Designing a minibinder against a DUF4274 domain-containing protein

How does a small helical protein grip a surface where greasy and aromatic side chains lie among charged ones? It has to cover the nonpolar patches while leaving polar groups either a partner or access to water. That is the problem posed by our target, a DUF4274 domain-containing protein from Paracoccaceae.

Target sequence: MAAFAAMDWNNSSEREQLDAVRRARPDELNQILCEYDWSLYPETVLGWASAQRGITLCAAITGFFNADPMRFNYLPRSDVPAQYHGICRLLDTMAQRVNAGFYLPNVTHIPCIQQKTLRAWMHYQQEDVIDNRRGRWVFEDELIAPLLNPVSQSVSGQAGRSEPEASGFPDLGALVKPLMNF

Starting binder, 72 residues: SFDIVDFAYRIMRFYVDAGLYPTFEELKREFRDRGLSREEAREVLERQRDELRRRGDPFADQVTSFLRQLDE

The two are predicted to dock like this:
């Protein structure tokens, strides 16, 4: 735990990062999926993490959106620049696992920004159906619905009901929106 | 028939609706990747600016700056 949390991810080699995630517990892997900088080594590090048992749906979805997938979602495959082919294949695999029910249906408290992103994504997915279009990554409504329909809270508490961000996770370097710096 | 301006506008709107406010460099890359002309890109930005103004969203000022940069 302390060695994993103390690792300087922005200055570690790809091999060091892979070794770290191979030793990581599920809670550490879920944290990595939520916080990893996609400009580093996502194919290696998140390829491993996203394939493990004990990964939550929340972490998988958060990691998916940290890759900025809307940028590629409607590009013909031949128009995706070659340097992003590996990232897009990882996103393909993660989306397939979501739709296969591979991830634990962990039900509520995704960070506010990812919740907004997921709501927008599902809305645009519905517009695509109406307009007879399909993006590259389509999520099954039934599998996503628990993330969008948290246990009801009274709307009478409107003024004070802000949810804290996932501040309990250490900052592993990169933030929500990746920069495509290849 | 496919309306490239409407499609690009909807993608930009997705980022704004998600709170992922794009930079001008990101938008230029997106417009180039989708094959928008300069005039088509202007129409996307104008439509987004007008919608943001209607909402009272201060990102409208950033989109106004993007329109100036597009003309440069």
């Amino acid at each position: 735990m302390a060695a994993f949390a103390a690792m300087d991810w922005n200055n570690s080699s790809e091999r060091e990062q892979l070794d770290a995630v191979r030793r990581a517990r599920p809670d550490e892997l879920n944290q990595i999926l939520c916080e990893y900088d996609w400009s580093l080594y996502p194919e290696t590090v998140l390829g491993w993490a996203s394939a493990q048992r004990g990964i939550t749906l929340c972490a998988a979805i958060t990691g998916f959106f940290n890759a900025d997938p809307m940028r590629f979602n409607y590009l013909p495959r031949s128009d995706v620049p070659a340097q992003y082919h590996g990232i897009c294949r990882l996103l393909d695999t993660m989306a397939q696992r979501v739709n296969a029910g591979f991830y634990l249906p962990n039900v509520t408290h995704i960070p506010c920004i990812q919740q907004k992103t997921l709501r927008a994504w599902m809305h645009y997915q519905q517009e695509d159906v109406i307009d007879n279009r399909r993006g590259r990554w389509v999520f099954e409504d039934e599998l996503i619905a628990p993330l969008l329909n948290p246990v009801s809270q009274s709307v009478s508490g409107q003024a004070g009901r802000s949810e804290p961000e996932a501040s309990g996770f250490p900052d592993l370097g990169a933030l929500v929106k990746p920069l495509m710096n290849f | 028939s496919f309306d490239i301006v409407d499609f690009a506008y909807r993608i930009m709107r997705f980022y704004v609706d998600a709170g992922l406010y794009p930079t001008f460099e990101e938008l230029k890359r997106e417009f180039r990747d989708r094959g928008l002309s300069r005039e088509e890109a202007r129409e996307v930005l104008e439509r987004q600016r007008d919608e943001l103004r209607r909402r009272g969203d201060p990102f409208a000022d950033q989109v106004t700056s993007f329109l100036r940069q597009l003309d440069e």

Every effect reported here rests on a model's assessment of a predicted interface, so structures and outcomes alike are computed, not measured.

At the start, the binder's first helix makes most of the contacts, lying across target Met70, Tyr74 and Tyr124. Mutations are always in the binder, and target residues are identified as such.

Q: Asp33, in helix 2, grazes target Leu75, while Phe59, in helix 4, has no lasting contact. If Asp33Glu and Phe59Tyr go into the binder, is the predicted complex more or less stable?

A: More stable, and this mutant becomes the current lead. Neither new residue touches the target steadily, but binder Pro22 and Glu26 now rest against target Leu179, and binder Arg29 hydrogen-bonds to its backbone. The benefit may be indirect, and we cannot assign it to either mutation.

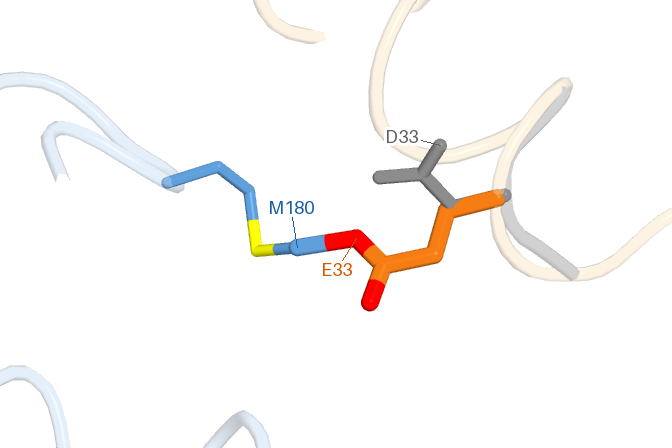
Asp33Glu beside target Met180, with the old binder laid onto the new pose, the old side chain gray, the new one orange and the target blue. Each close-up shows one of several predicted models, with close polar atoms joined by dashes; only those that persist from model to model count as bonds in the text.

Q: Ala18, in helix 1, sits against target Thr117. Which tag fits the prediction for Ala18Gly: better, worse or tie?

A: Worse. The model cannot place this mutant with confidence. Glycine removes the methyl group and makes a helix more flexible, and either could account for the loss.

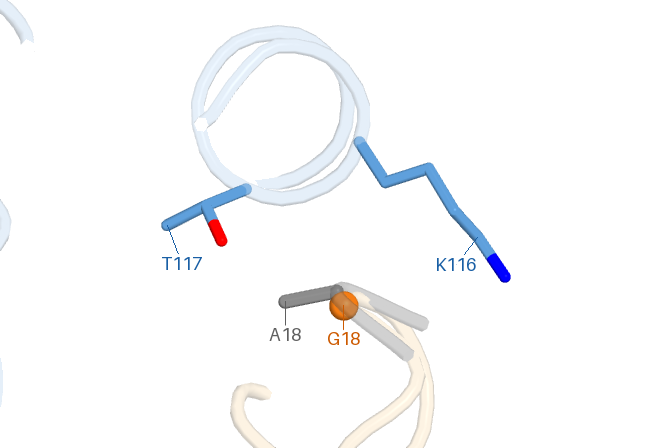
Ala18Gly with target Lys116 and Thr117.

Q: Glu26, in helix 2, lies against target Pro178 and Leu179 and hydrogen-bonds to the latter's backbone. Gln48, in helix 3, has no regular target partner. Should we expect Glu26Ser with Gln48Lys to leave binding intact, or change it?

A: Change it, for the worse, the model predicts. No reliable pose emerges, and this pair alone cannot tell us which mutation is responsible.

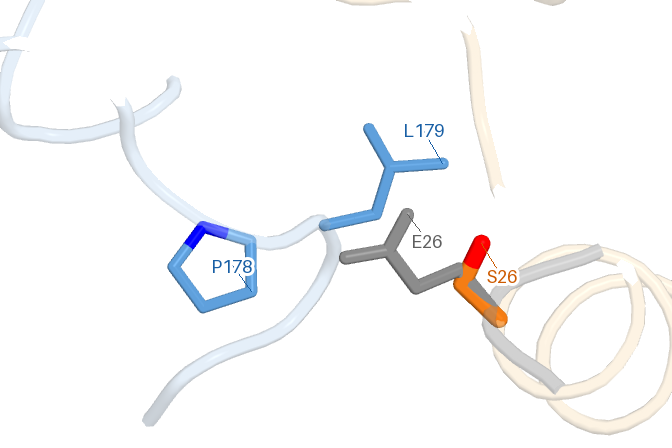
Glu26Ser laid onto the earlier pose, near target Pro178 and Leu179.

Q: Arg13, in helix 1, hydrogen-bonds to target Tyr124 and forms a salt bridge with target Glu127. How does Arg13Lys change predicted binding?

A: It erodes it. Lysine keeps the hydrogen bond but loses the salt bridge, while binder Arg10 gains contact with target Tyr74. The charge is unchanged, so arginine's longer reach and broad, flat end may be what counts.

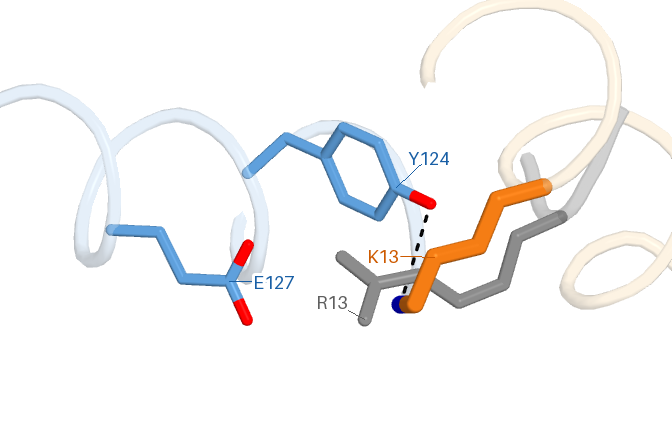
Arg13Lys with target Tyr124 and Glu127.

Q: Take the same arginine, with its links to target Tyr124 and Glu127. How would modelled binding shift with Arg13Val?

A: It would likely weaken. The binder's placement becomes uncertain. Valine is short, nonpolar and less suited to a helix, so it probably replaces neither interaction.

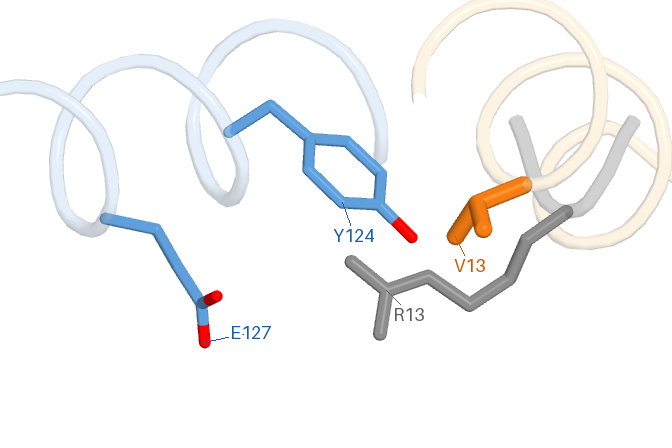
Arg13Val with target Tyr124 and Glu127.

Q: Phe14, in helix 1, nestles among target Met70, Thr117, Ala120, Trp121 and Tyr124, and its backbone hydrogen-bonds to that tyrosine. With Phe14Ser, is the computed complex more or less stable?

A: Far less stable, with no trustworthy pose. A small polar side chain presumably leaves this largely hydrophobic pocket unfilled.

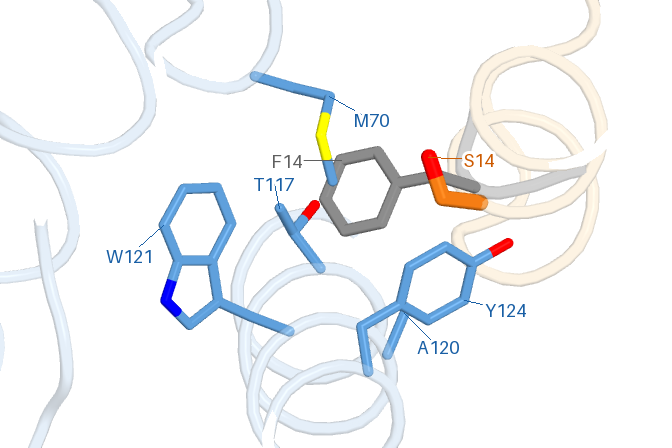
Phe14Ser laid onto the earlier pose, among target Met70, Thr117, Ala120, Trp121 and Tyr124.

Q: Arg34, in helix 2, only brushes target Met70, Arg71 and Leu75. Is Arg34Leu predicted to be better, worse or a tie?

A: Much worse, and the model settles on no clear arrangement. Such light contacts do not explain so large a loss.

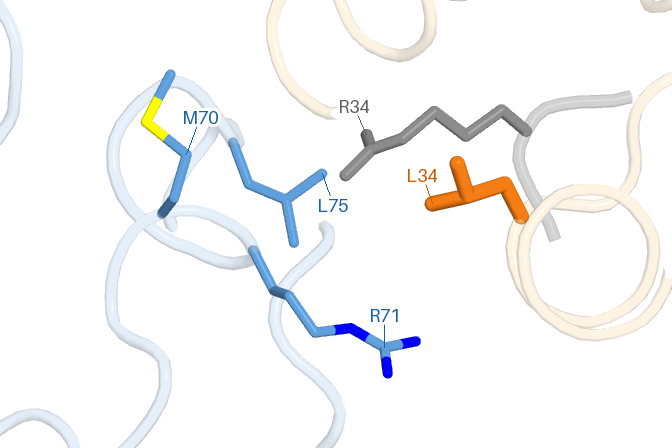
Arg34Leu with target Met70, Arg71 and Leu75.

Q: Return to Phe14, in the pocket around target Met70 and Trp121. Should we expect Phe14Arg to preserve binding, or change it?

A: Change it, greatly for the worse, in a prediction that gives no dependable pose. Arginine is large, but burying its charge among these nonpolar groups is probably costly.

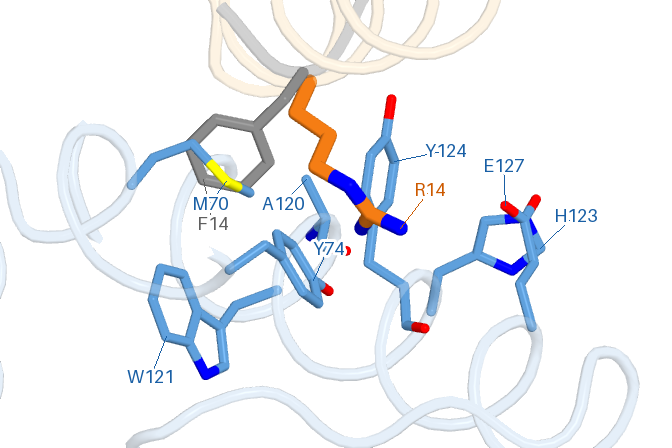
Phe14Arg laid onto the earlier pose, with target residues including Met70, Trp121, Tyr124 and Glu127.

Q: Ile11, one helical turn from Phe14, shares its contact with target Met70. Briefly, what do Ile11Met and Phe14Thr together do to computed binding?

A: They erode it severely, leaving the pose in doubt. Loss of the ring is the likely cause, given the other Phe14 mutants, though the methionine's effect cannot be separated.

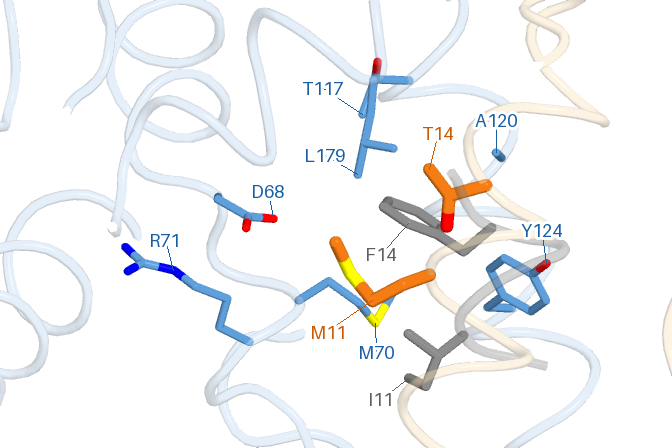
Ile11Met and Phe14Thr with target residues including Met70, Thr117, Ala120 and Tyr124.

Q: Arg10, in helix 1, forms a salt bridge with target Asp128 and lies against the like-charged target Arg133, while Phe14 fills its pocket. How would predicted binding shift with Arg10Lys and Phe14Leu?

A: It would likely weaken sharply. No convincing complex appears. Even hydrophobic leucine may be a poor substitute for a flat ring, although the lysine could share the blame.

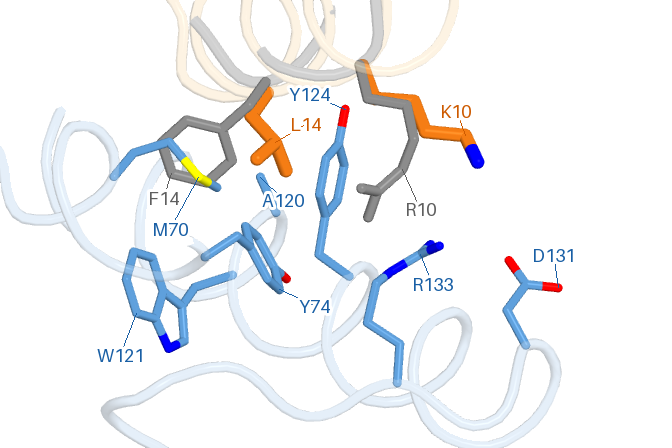
Arg10Lys and Phe14Leu laid onto the earlier pose, with target residues including Met70, Trp121, Asp131 and Arg133.

Q: Phe14 and Ala18 both touch target Thr117. If Phe14Val and Ala18Leu go in together, is the modelled complex more or less stable?

A: Much less stable, and its geometry is uncertain. Extra bulk at binder position 18 apparently fails to make up for the missing ring, and may itself crowd the target.

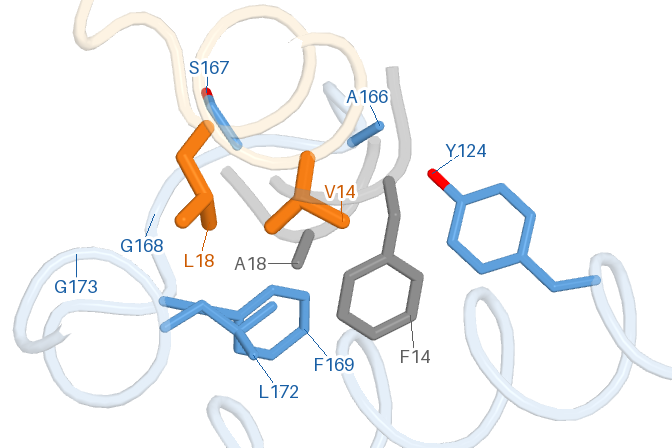
Phe14Val and Ala18Leu with target residues including Tyr124, Phe169 and Leu172.

Q: Now consider Ile11 by itself, resting on target Met70. How would you tag the prediction for Ile11Ser: better, worse or tie?

A: Tie, so the current lead stays. Serine just skims target Met70, and binder Tyr15, Pro22 and Arg29 lose their contacts with target Leu179. Isoleucine's full bulk seems unnecessary here.

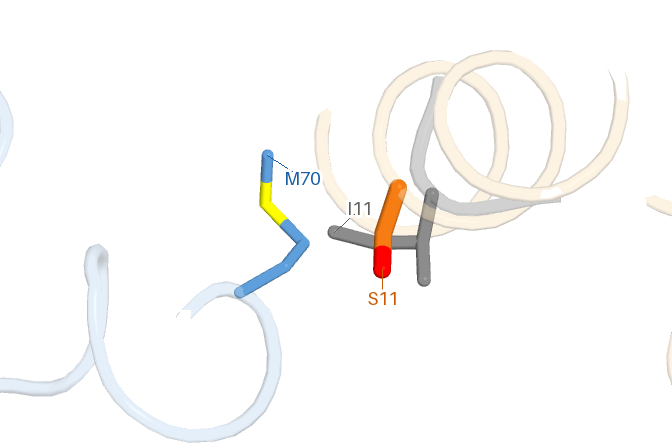
Ile11Ser with target Met70.

Q: Glu26 contacts target Pro178 and Leu179. Should we expect Glu26Ser alone to leave binding intact, or change it?

A: Leave it about intact, by prediction, and the mutation is not kept. The pose shifts, serine makes no steady contact, and binder Tyr15, Pro22 and Arg29 let go of target Leu179. This suggests that the earlier paired loss comes from Gln48Lys or from the combination.

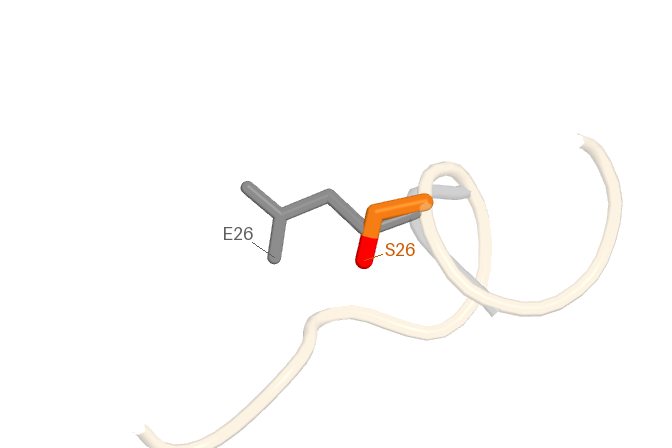
Glu26Ser with the old binder laid onto the new pose and no target residue near enough to draw.

Q: Arg13 engages target Tyr124 and Glu127, and Glu26 holds the target loop at Leu179. How do Arg13Phe and Glu26Thr change predicted binding?

A: They leave it roughly as is, and the current lead stands. Phenylalanine grazes target Tyr124, and threonine hydrogen-bonds to the backbone of target Asn181. Binder Phe2, Phe7 and Arg10 gain contacts with target Pro76, Leu75 and Tyr74 respectively, while binder Arg29 loses its bond to target Leu179. The gains may offset the missing salt bridge, which is evidently not indispensable.

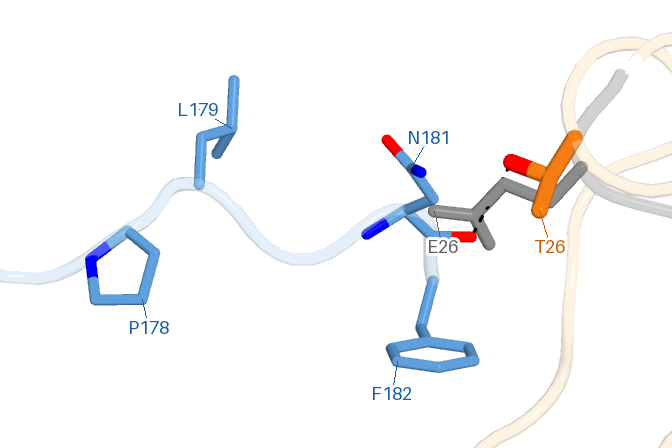
Glu26Thr with target Pro178, Leu179, Asn181 and Phe182.

Q: Ile11 still leans on target Met70. How would computed binding shift if the binder took on Ile11Val?

A: It would probably strengthen greatly, and this mutant becomes the current lead. Valine keeps the contact with target Met70. Binder Phe2 and Phe7 now reach target Pro76 and Leu75, though binder Arg29 loses its bond to target Leu179. One carbon fewer may let the helix seat better while retaining packing that serine gives up.

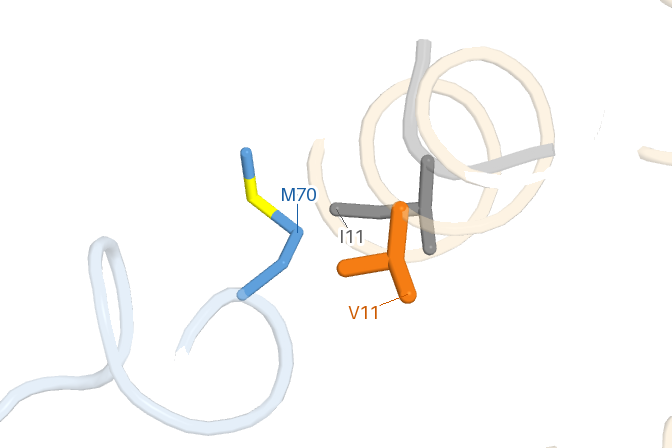
Ile11Val with target Met70.

Q: In the current lead, Arg34 hydrogen-bonds to the backbone of target Arg71. With Arg34Ile, is the predicted complex more or less stable?

A: Far less stable. Isoleucine makes no lasting contact with the target. Like leucine, it lacks arginine's reach and side-chain hydrogen-bond donors, which may explain why both fare poorly.

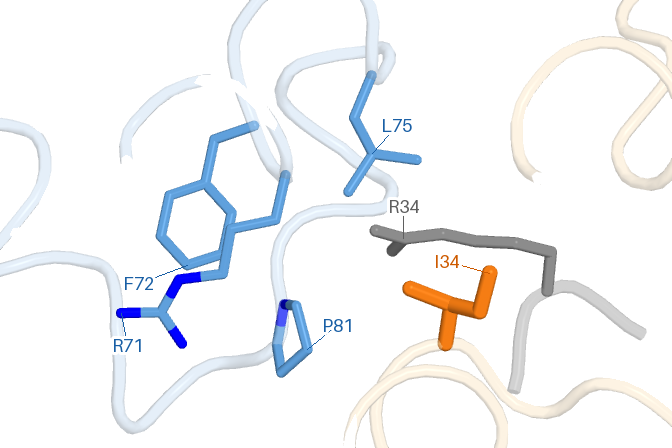
Arg34Ile with target Arg71, Phe72, Leu75 and Pro81.

Q: Ala18 still presents its methyl group to target Thr117. Does the prediction for Ala18Glu come out better, worse or tied?

A: Far worse, with no well-defined pose. A longer, charged side chain probably fits badly here. Taken with glycine, this suggests a snug site suited to something small and helix-friendly.

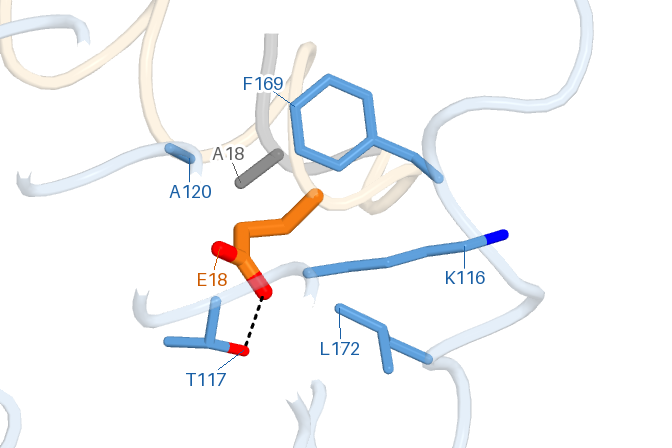
Ala18Glu with target Lys116, Thr117, Ala120, Phe169 and Leu172.

Q: Phe7, in helix 1, lies against target Tyr74 and Leu75. Should we expect Phe7His to leave binding intact, or change it?

A: Change it, much for the better, the model predicts, making this the current lead. Histidine keeps both contacts, binder Arg29 regains its bond to the backbone of target Leu179, and binder Arg34 settles against target Leu75. A smaller, more polar ring may suit this loop, though its own contacts do not explain the size of the gain.

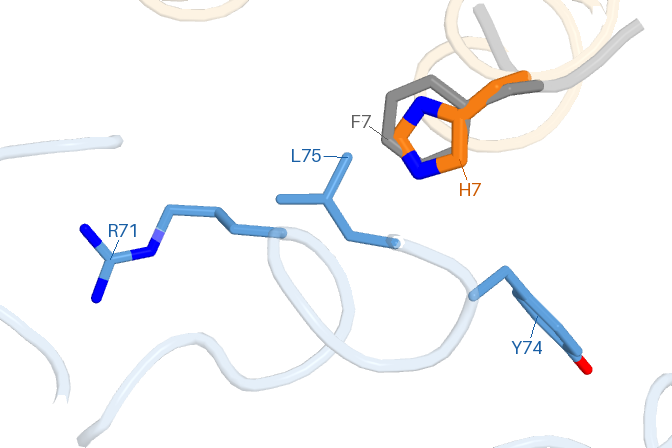
Phe7His with target Arg71, Tyr74 and Leu75.

The best design overall carries Phe7His, Ile11Val, Asp33Glu and Phe59Tyr. It is predicted to be far better than the start, with a confidently modelled interface in which binder Glu33 and Tyr59 now touch target Tyr84 and Leu172 respectively.

Final sequence: SFDIVDHAYRVMRFYVDAGLYPTFEELKREFRERGLSREEAREVLERQRDELRRRGDPYADQVTSFLRQLDE

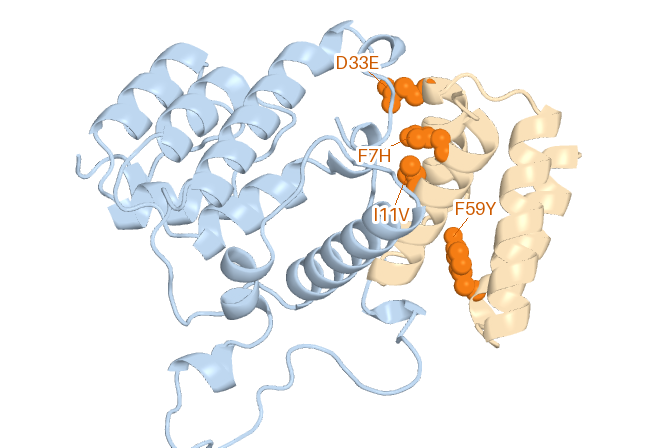
The whole final complex, with the target pale blue, the binder pale orange and side chains that differ from the start as orange spheres.

So what does this target want? The predictions favor an interface carried by the binder's first helix. Phe14 fills the pocket around target Met70, Trp121 and Tyr124, flanked by compact, nonpolar Val11 and small Ala18. Histidine is preferred to phenylalanine at binder position 7, and arginine to lysine or valine at position 13, where it reaches target Glu127. In helix 2, the predictions favor the long, polar Arg34, while position 26 tolerates serine.

They argue against replacing Phe14, since every mutant lacking it fares far worse, and against glycine or glutamate at binder position 18 and branched hydrophobic side chains at binder position 34.